# Side-chain replacements in a minibinder against a ClpA homolog

The target is the Clp R domain of the ATP-dependent Clp protease ATP-binding subunit ClpA homolog from Pyropia yezoensis. The site combines helical surfaces with the N-terminal segment and an internal loop. The binder is a 65-residue helical minibinder.

Target sequence: FERFTEKAIKVIMLAQEEARRLGHNFVGTEQILLGLVGEGTGIAAQVLKSMNVNLKDARVEVEKIIGRGSGFVAVEIPFTPRAKRVLELSLEEARQLGHNYIGTEHLLMGLVREGEGVAARVLENLAVDVSSIRAEVIQMLGE

Starting binder sequence: GFSPRERRRRKRALDKTFTLAILLFLASDKSAKQGDPRNAAMFYALHRKHFEKLRRILLALEADQ

Here is the predicted structure of the unmutated complex.
């Protein structure tokens, strides 16, 4: 039975804060991406930093695509269908690697594997080589 | 503030509660896709309960020095 690590939990909580910041009542793939960048210390953040993704630029790209919401936001903000898929794929990635935990690296790999949401457009717009992310994660895990 | 041992215990509770909340959310979604709205609603109610517990644990850890 896999457990989310403290850093992975922080990613998801930051994703909710990013949705709240823009006034949206949903946590989409783009908010998860902002959480991954904003967490700052885990394997996912290290991979994204190595590809020149910073929080300021990512926030700008997210806002360009989804705009601002109404400003009224509930305490718990639900995940979109694509964000649910990211969570499901993250569990699969952990299982496929034989890990008994779900870390920021698994969230990042799940996000990349989902591949069609706003997060994918943000990464493309930031000129990230998305196809290399899985390999970079695997390399950091082996070292 | 909490002792290091108490803080570690609360962080483990956070991990468990968060994991359970996410698994219940995914179970609700799976039940809905399978055409079982009663189980979907039950799993979603359980998800909400554990998410509220998660929030209380987070508030306690944030208040700790």
């Amino acid at each position: 039975f896999e457990r989310f690590t403290e850093k992975a939990i922080k990613v998801i909580m930051l994703a909710q804060e990013e949705a709240r910041r823009l006034g949206h009542n949903f946590v989409g793939t783009e908010q998860i991406l902002l959480g991954l960048v904003g967490e700052g210390t885990g394997i996912a953040a290290q991979v994204l930093k190595s590809m020149n993704v910073n929080l300021k630029d990512a926030r700008v790209e997210v806002e360009k695509i989804i705009g601002r919401g109404s400003g009224f936001v509930a305490v718990e903000i639900p995940f979109t269908p694509r964000a649910k898929r990211v969570l499901e794929l993250s569990l699969e990635e952990a299982r496929q690697l034989g890990h008994n935990y779900i870390g920021t690296e698994h969230l990042l790999m799940g996000l990349v594997r989902e591949g069609e949401g706003v997060a994918a457009r943000v990464l493309e717009n930031l000129a990230v080589d998305v196809s290399s992310i899985r390999a970079e994660v695997i390399q950091m895990l082996g070292e | 503030g909490f002792s290091p041992r108490e803080r570690r215990r609360r962080k483990r509770a956070l991990d468990k509660t968060f994991t359970l909340a996410i698994l219940l959310f995914l179970a609700s979604d799976k039940s809905a896709k399978q055409g079982d709205p009663r189980n979907a609603a039950m799993f979603y109610a359980l998800h909400r309960k554990h998410f509220e517990k998660l929030r209380r644990i987070l508030l306690a850890l944030e208040a700790d020095q």

All structures and binding outcomes here are computed predictions, with no affinity measurements behind them. Each candidate is made from the best design so far and compared with it.

## The face of helix 1

The first candidate carries L26Y, in binder helix 1. The starting design has no reliable placement on the target, so the contacts of L26 are unknown. Taken on its own, L26Y appears to disfavor predicted binding. The variant cannot be placed either, which leaves the loss without a structural explanation, and leucine stays.

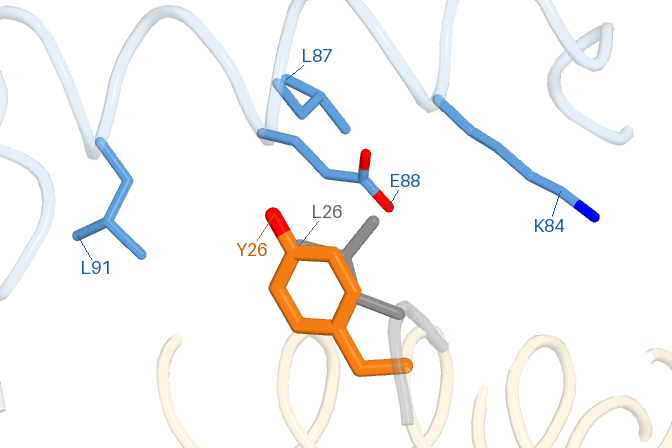
Binder L26Y near target K84, L87, E88 and L91, with the old side chain gray, the new one orange and target residues blue. The close-ups each come from a single predicted structure, whose polar contacts are dashed; a bond that most other predictions lack is treated as absent in the text.

D15I/K16D alters neighboring helix 1 residues, again with no known contacts. It would seem that the pair leaves predicted affinity higher, and it is carried forward. The binder now has a defined pose: I15 lies against target R3, E6 and I9, and D16 forms a salt bridge with target R3. Removing an acid near target E6 and reversing a positive charge near R3 could both relieve repulsion, but their contributions cannot be separated.

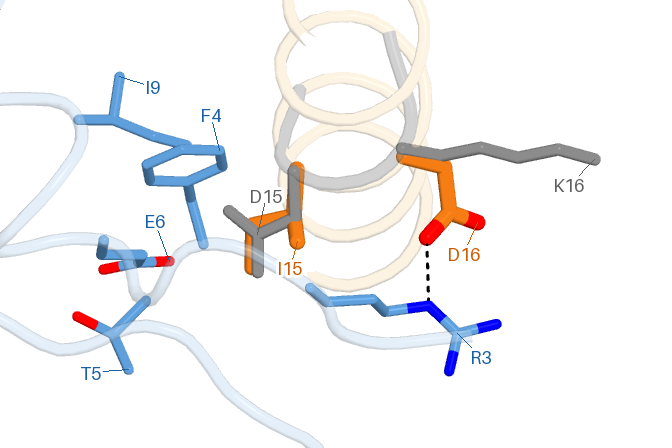
Binder D15I/K16D with target R3, F4, T5, E6 and I9.

L26F replaces a leucine that now rests against target E88. Following this replacement, modelled binding is essentially unaltered, and L26 is kept. The ring reaches target K84, L87, E88 and L91, while binder K11 and L14 gain contact with target E6 and I9, respectively. However, binder T19 loses its packing against target R3 and F4 and its hydrogen bond to the F4 backbone, and binder K33 approaches the like charge of target K84. Gains and losses plausibly cancel.

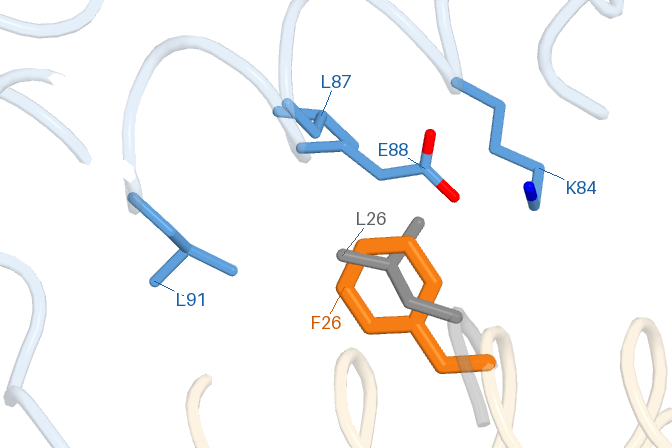
Binder L26F with target K84, L87, E88 and L91.

F18W enlarges a helix 1 ring that sits among target F4, I9, I12 and M13. This variant is predicted to bind the target worse and is set aside. No dependable pose emerges. A likely inference is that this hydrophobic patch accommodates a phenyl ring more easily than the bulkier indole.

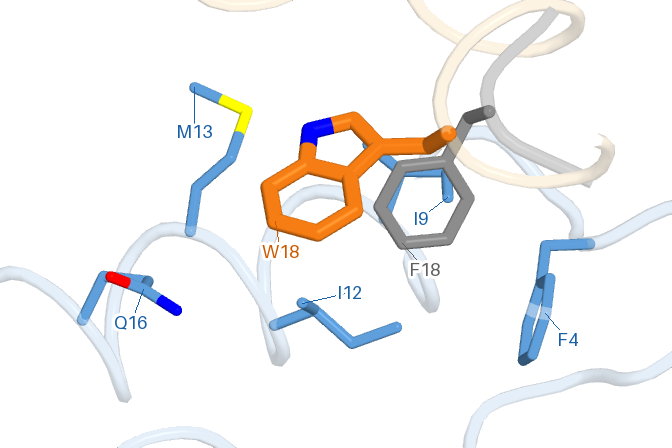
Binder F18W with target F4, I9, I12, M13 and Q16.

L23V shortens a helix 1 side chain that touches target F1. Here the replacement lowers computed binding and is not kept. The pose becomes uncertain. Valine may be too short to reach target F1, and its branching next to the backbone suits a helix less well than leucine does.

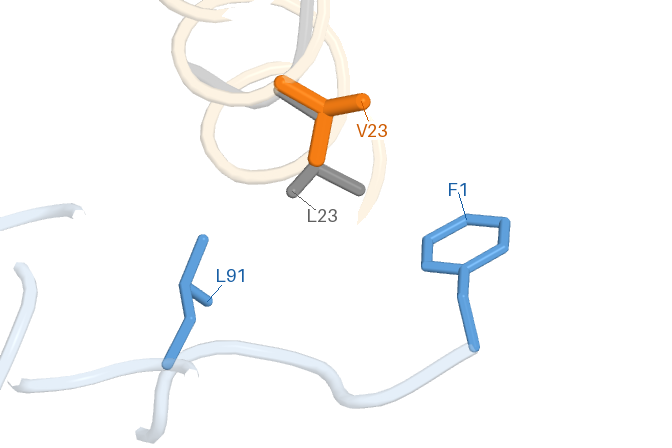
Binder L23V with target F1 and L91.

D16E/I22L lengthens the acid paired with target R3 and reshapes the helix 1 residue that meets target F4. The predicted call is reduced binding, so D16 and I22 remain. The complex is no longer modelled with confidence. Since charge and hydrophobicity are conserved, side-chain geometry probably matters at one or both positions.

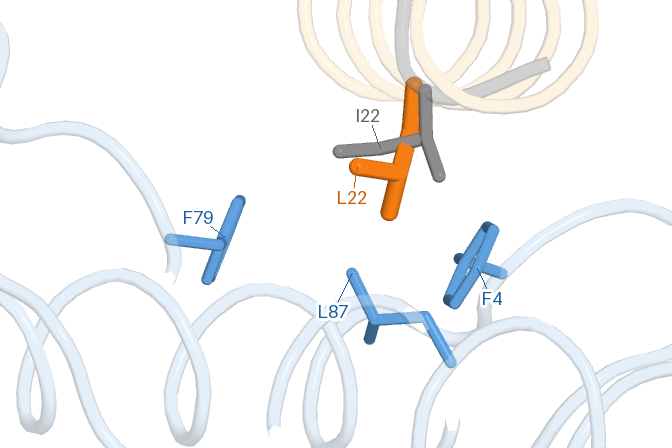
Binder I22L with target F4, F79 and L87.

F18D/I22M changes the ring lying among target F4, I9, I12 and M13, together with the isoleucine beside target F4. Taken as a pair, the replacements appear to disfavor predicted binding strongly, and both are dropped. No reliable pose remains. Burying a carboxylate in a hydrophobic patch would be costly, although the flexible methionine may share responsibility.

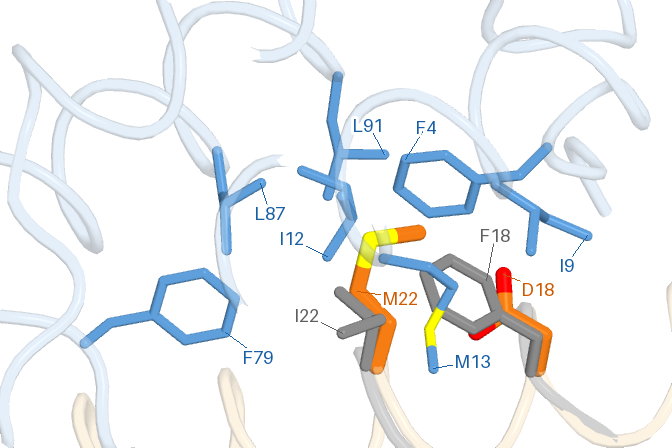
Binder F18D/I22M laid onto the earlier design's pose, with target F4, I9, I12, M13, F79, L87 and L91.

## Helix 1 and the target's N-terminal region

T19F replaces a threonine that fits against target F1, R3 and F4 and hydrogen bonds to the F4 backbone. It would seem that T19F leaves predicted affinity far lower, and threonine stays. The variant has no settled placement. Phenylalanine lacks the hydroxyl for that bond and is probably too large for a position so near the target's main chain.

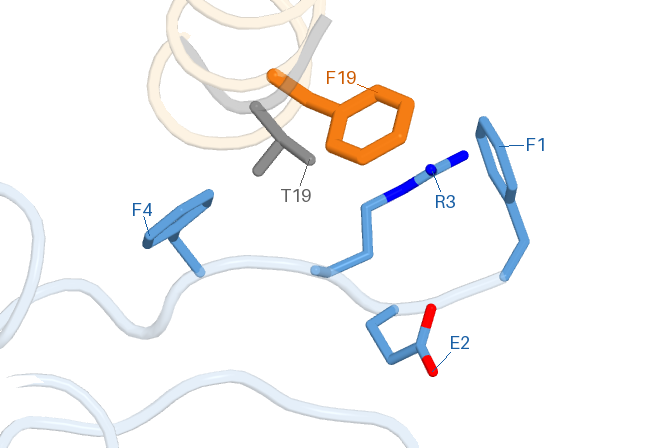
Binder T19F with target F1, E2, R3 and F4.

T19V/D29K alters the same threonine and, farther along helix 1, an aspartate that forms a salt bridge with target K84 while lying near target E88. Following these replacements, computed binding is reduced, and neither is kept. The pose is uncertain. Valine matches threonine in size but cannot make its hydrogen bond, and lysine would face the like charge of target K84. Either could account for the loss.

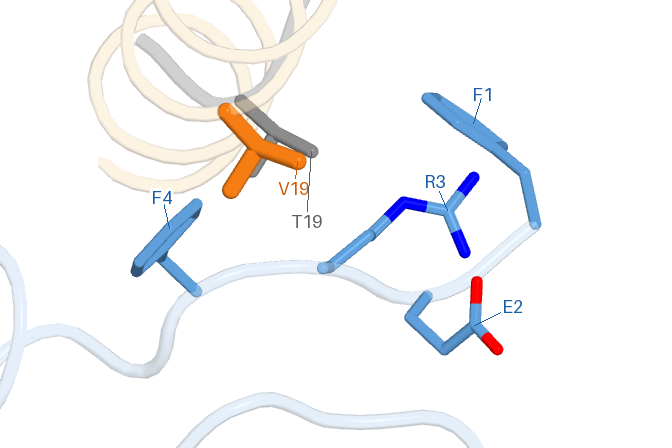
Binder T19V laid onto the earlier design's pose, with target F1, E2, R3 and F4.

T19Y puts a phenol in place of the threonine bonded to the target F4 backbone. This variant is expected to bind worse and is set aside. It cannot be placed reliably, but tyrosine's hydroxyl presumably sits too far out to substitute for threonine's. The results at position 19 are all consistent with a need for both small size and hydrogen bonding.

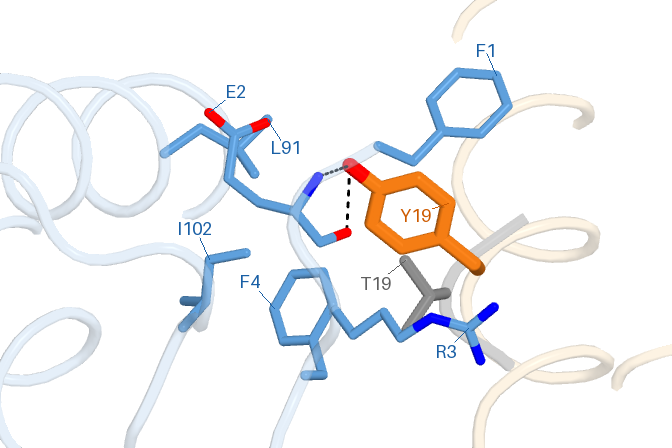
Binder T19Y with target F1, E2, R3, F4, L91 and I102.

L14W enlarges a helix 1 residue that only grazes target I9. Here the replacement lowers predicted binding, so L14 remains. There is no trustworthy pose to explain the result, though the indole may crowd the edge of the interface or the binder's own fold.

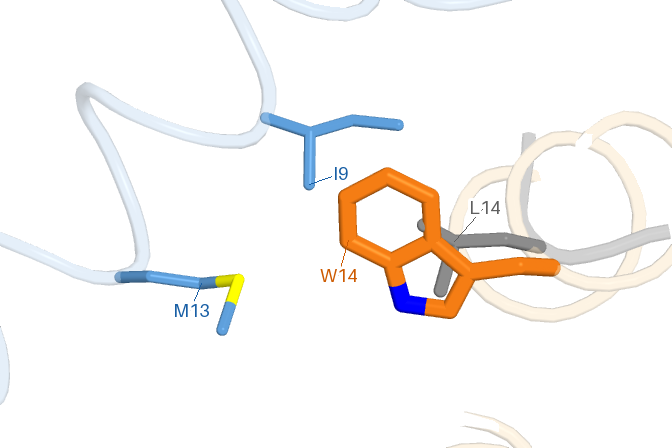
Binder L14W with target I9 and M13.

## Helix 2 and the interface margins

L54A trims a helix 2 leucine that has no consistent contact with the target. The predicted call is greatly enhanced binding, and this candidate becomes the best design so far. A54 itself only brushes target M13. Elsewhere, binder K11, L14 and I22 gain packing against target E6, I9 and L87, respectively, while binder I15 loses target I9 and binder R55 loses target V75. The smaller side chain may let the helices settle better on the site, although the contacts alone do not explain so large a gain.

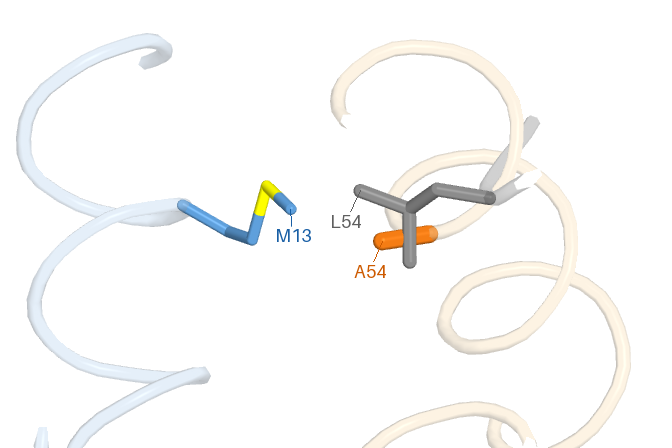
Binder L54A with target M13.

F2M changes a residue in the binder's N-terminal loop that makes no lasting target contact. Taken on its own, F2M appears binding-neutral in the prediction and is not carried forward. Methionine does not engage the target either, as expected for a position outside the interface.

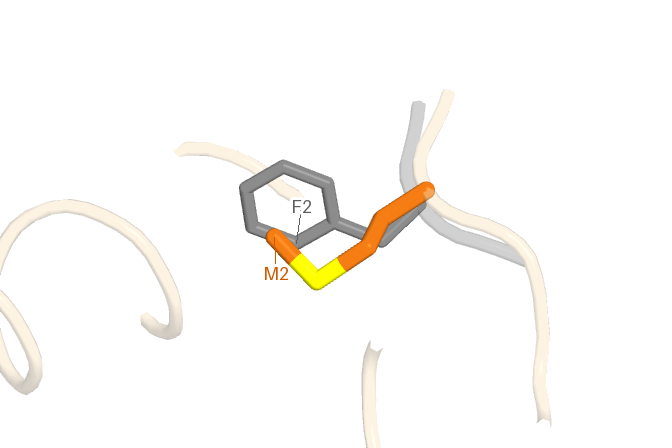
Binder F2M, with no target residue close enough to be drawn.

D16T/L23R replaces the aspartate paired with target R3 and a leucine that now only skims target F1 and L91. It would seem that the pair leaves predicted affinity about where it was, so D16 and L23 stay. T16 has no stable target contact, whereas R23 lies against target F1, forms a salt bridge with target E2 and hydrogen bonds to its backbone. The new polar contacts may offset the lost salt bridge, but neither replacement is tested alone.

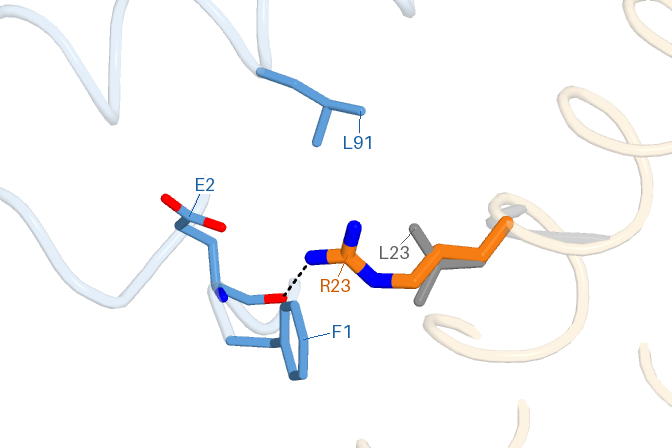
Binder L23R with target F1, E2 and L91.

## The hydrophobic center and the target's internal loop

I15Y/F51H changes both helices: I15 touches target R3 and E6, and F51 rests on target I12, M13 and Q16. Following these replacements, modelled binding is sharply reduced, and both are dropped. The binder loses its defined pose. Tyrosine may be too bulky at position 15, and the more polar histidine may cover the hydrophobic patch poorly, but their shares of the loss are unknown.

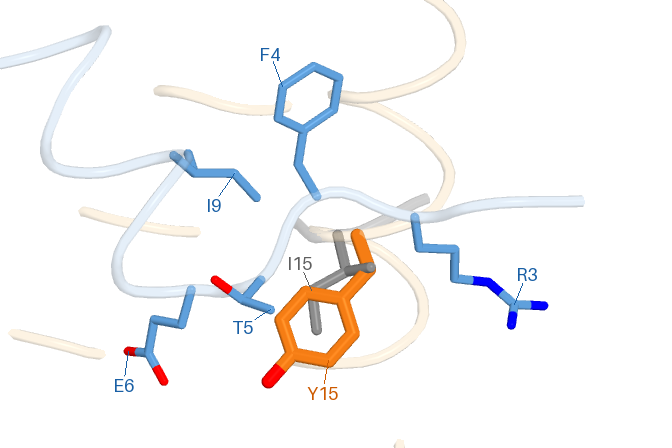
Binder I15Y with target R3, F4, T5, E6 and I9.

F25L replaces a helix 1 ring that contacts target F79, K84 and L87. This variant is predicted to bind better and is carried forward. L25 retains contact with target F79 and K84, and binder F51 now reaches target F79 too. Binder D29 is no longer close to the like charge of target E88, while binder L58 loses contact with target K10. The smaller residue probably permits a better fit around target F79.

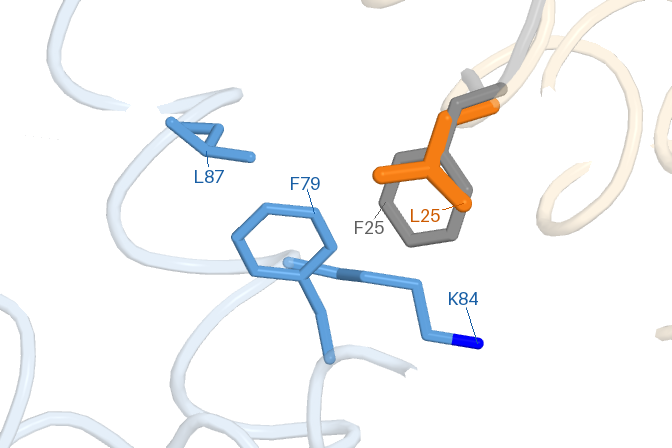
Binder F25L with target F79, K84 and L87.

R48K exchanges the helix 2 arginine that forms a salt bridge with target E76 for another basic residue. Here the replacement keeps predicted binding about steady, and R48 is retained. Lysine touches target E76 without forming the bridge, which suggests that a nearby positive charge suffices or that the bridge contributes little.

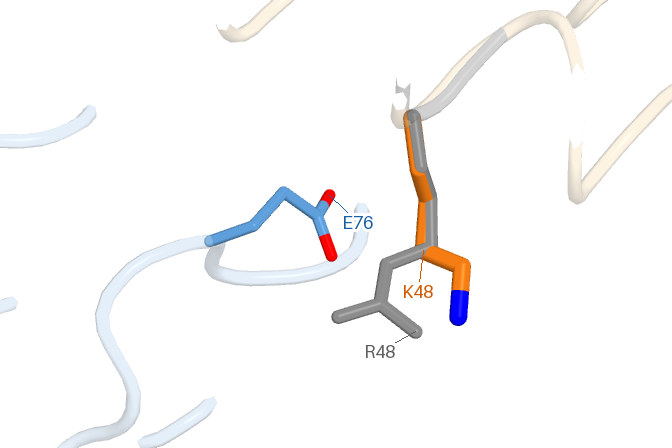
Binder R48K with target E76.

## The assembled interface

The best design overall carries D15I/K16D/F25L/L54A. It is predicted to bind far better than the starting design, and its interface is modelled with confidence.

Final binder sequence: GFSPRERRRRKRALIDTFTLAILLLLASDKSAKQGDPRNAAMFYALHRKHFEKARRILLALEADQ

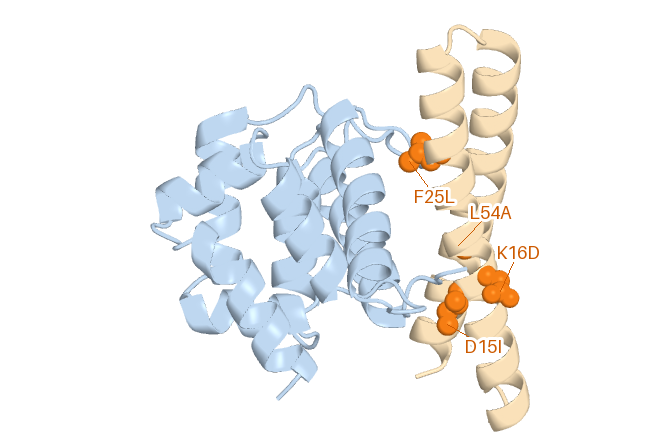
The whole final complex, with the target pale blue, the binder pale orange and side chains that differ from the start as orange spheres.

The predictions favor a hydrophobic center of closely fitted side chains. Binder F18 and F51 both cover target I12 and M13, I22 meets target F4 and L87, and I15 lies along target R3 and E6. Leucine is preferred to phenylalanine at binder position 25, beside target F79, and alanine to leucine at position 54. At position 19, the favored residue is threonine, which is small and hydrogen bonds to the target F4 backbone.

Around this center, the preferred model pairs opposite charges: binder D16 with target R3, D29 with target K84, R48 with target E76 and E62 with target K10. Binder H47 also hydrogen bonds to target E76. This rim allows some variation, since R48K and the combined D16T/L23R leave predicted binding about the same.

The predictions argue against tryptophan at binder positions 14 and 18, aromatic rings at 19 and valine at 23. On the less direct evidence of paired replacements, they also discourage charged or polar residues at 18 and 51 and a positive charge facing target K84. Overall, they favor preserving the hydrophobic fit and the backbone hydrogen bond over adding bulk.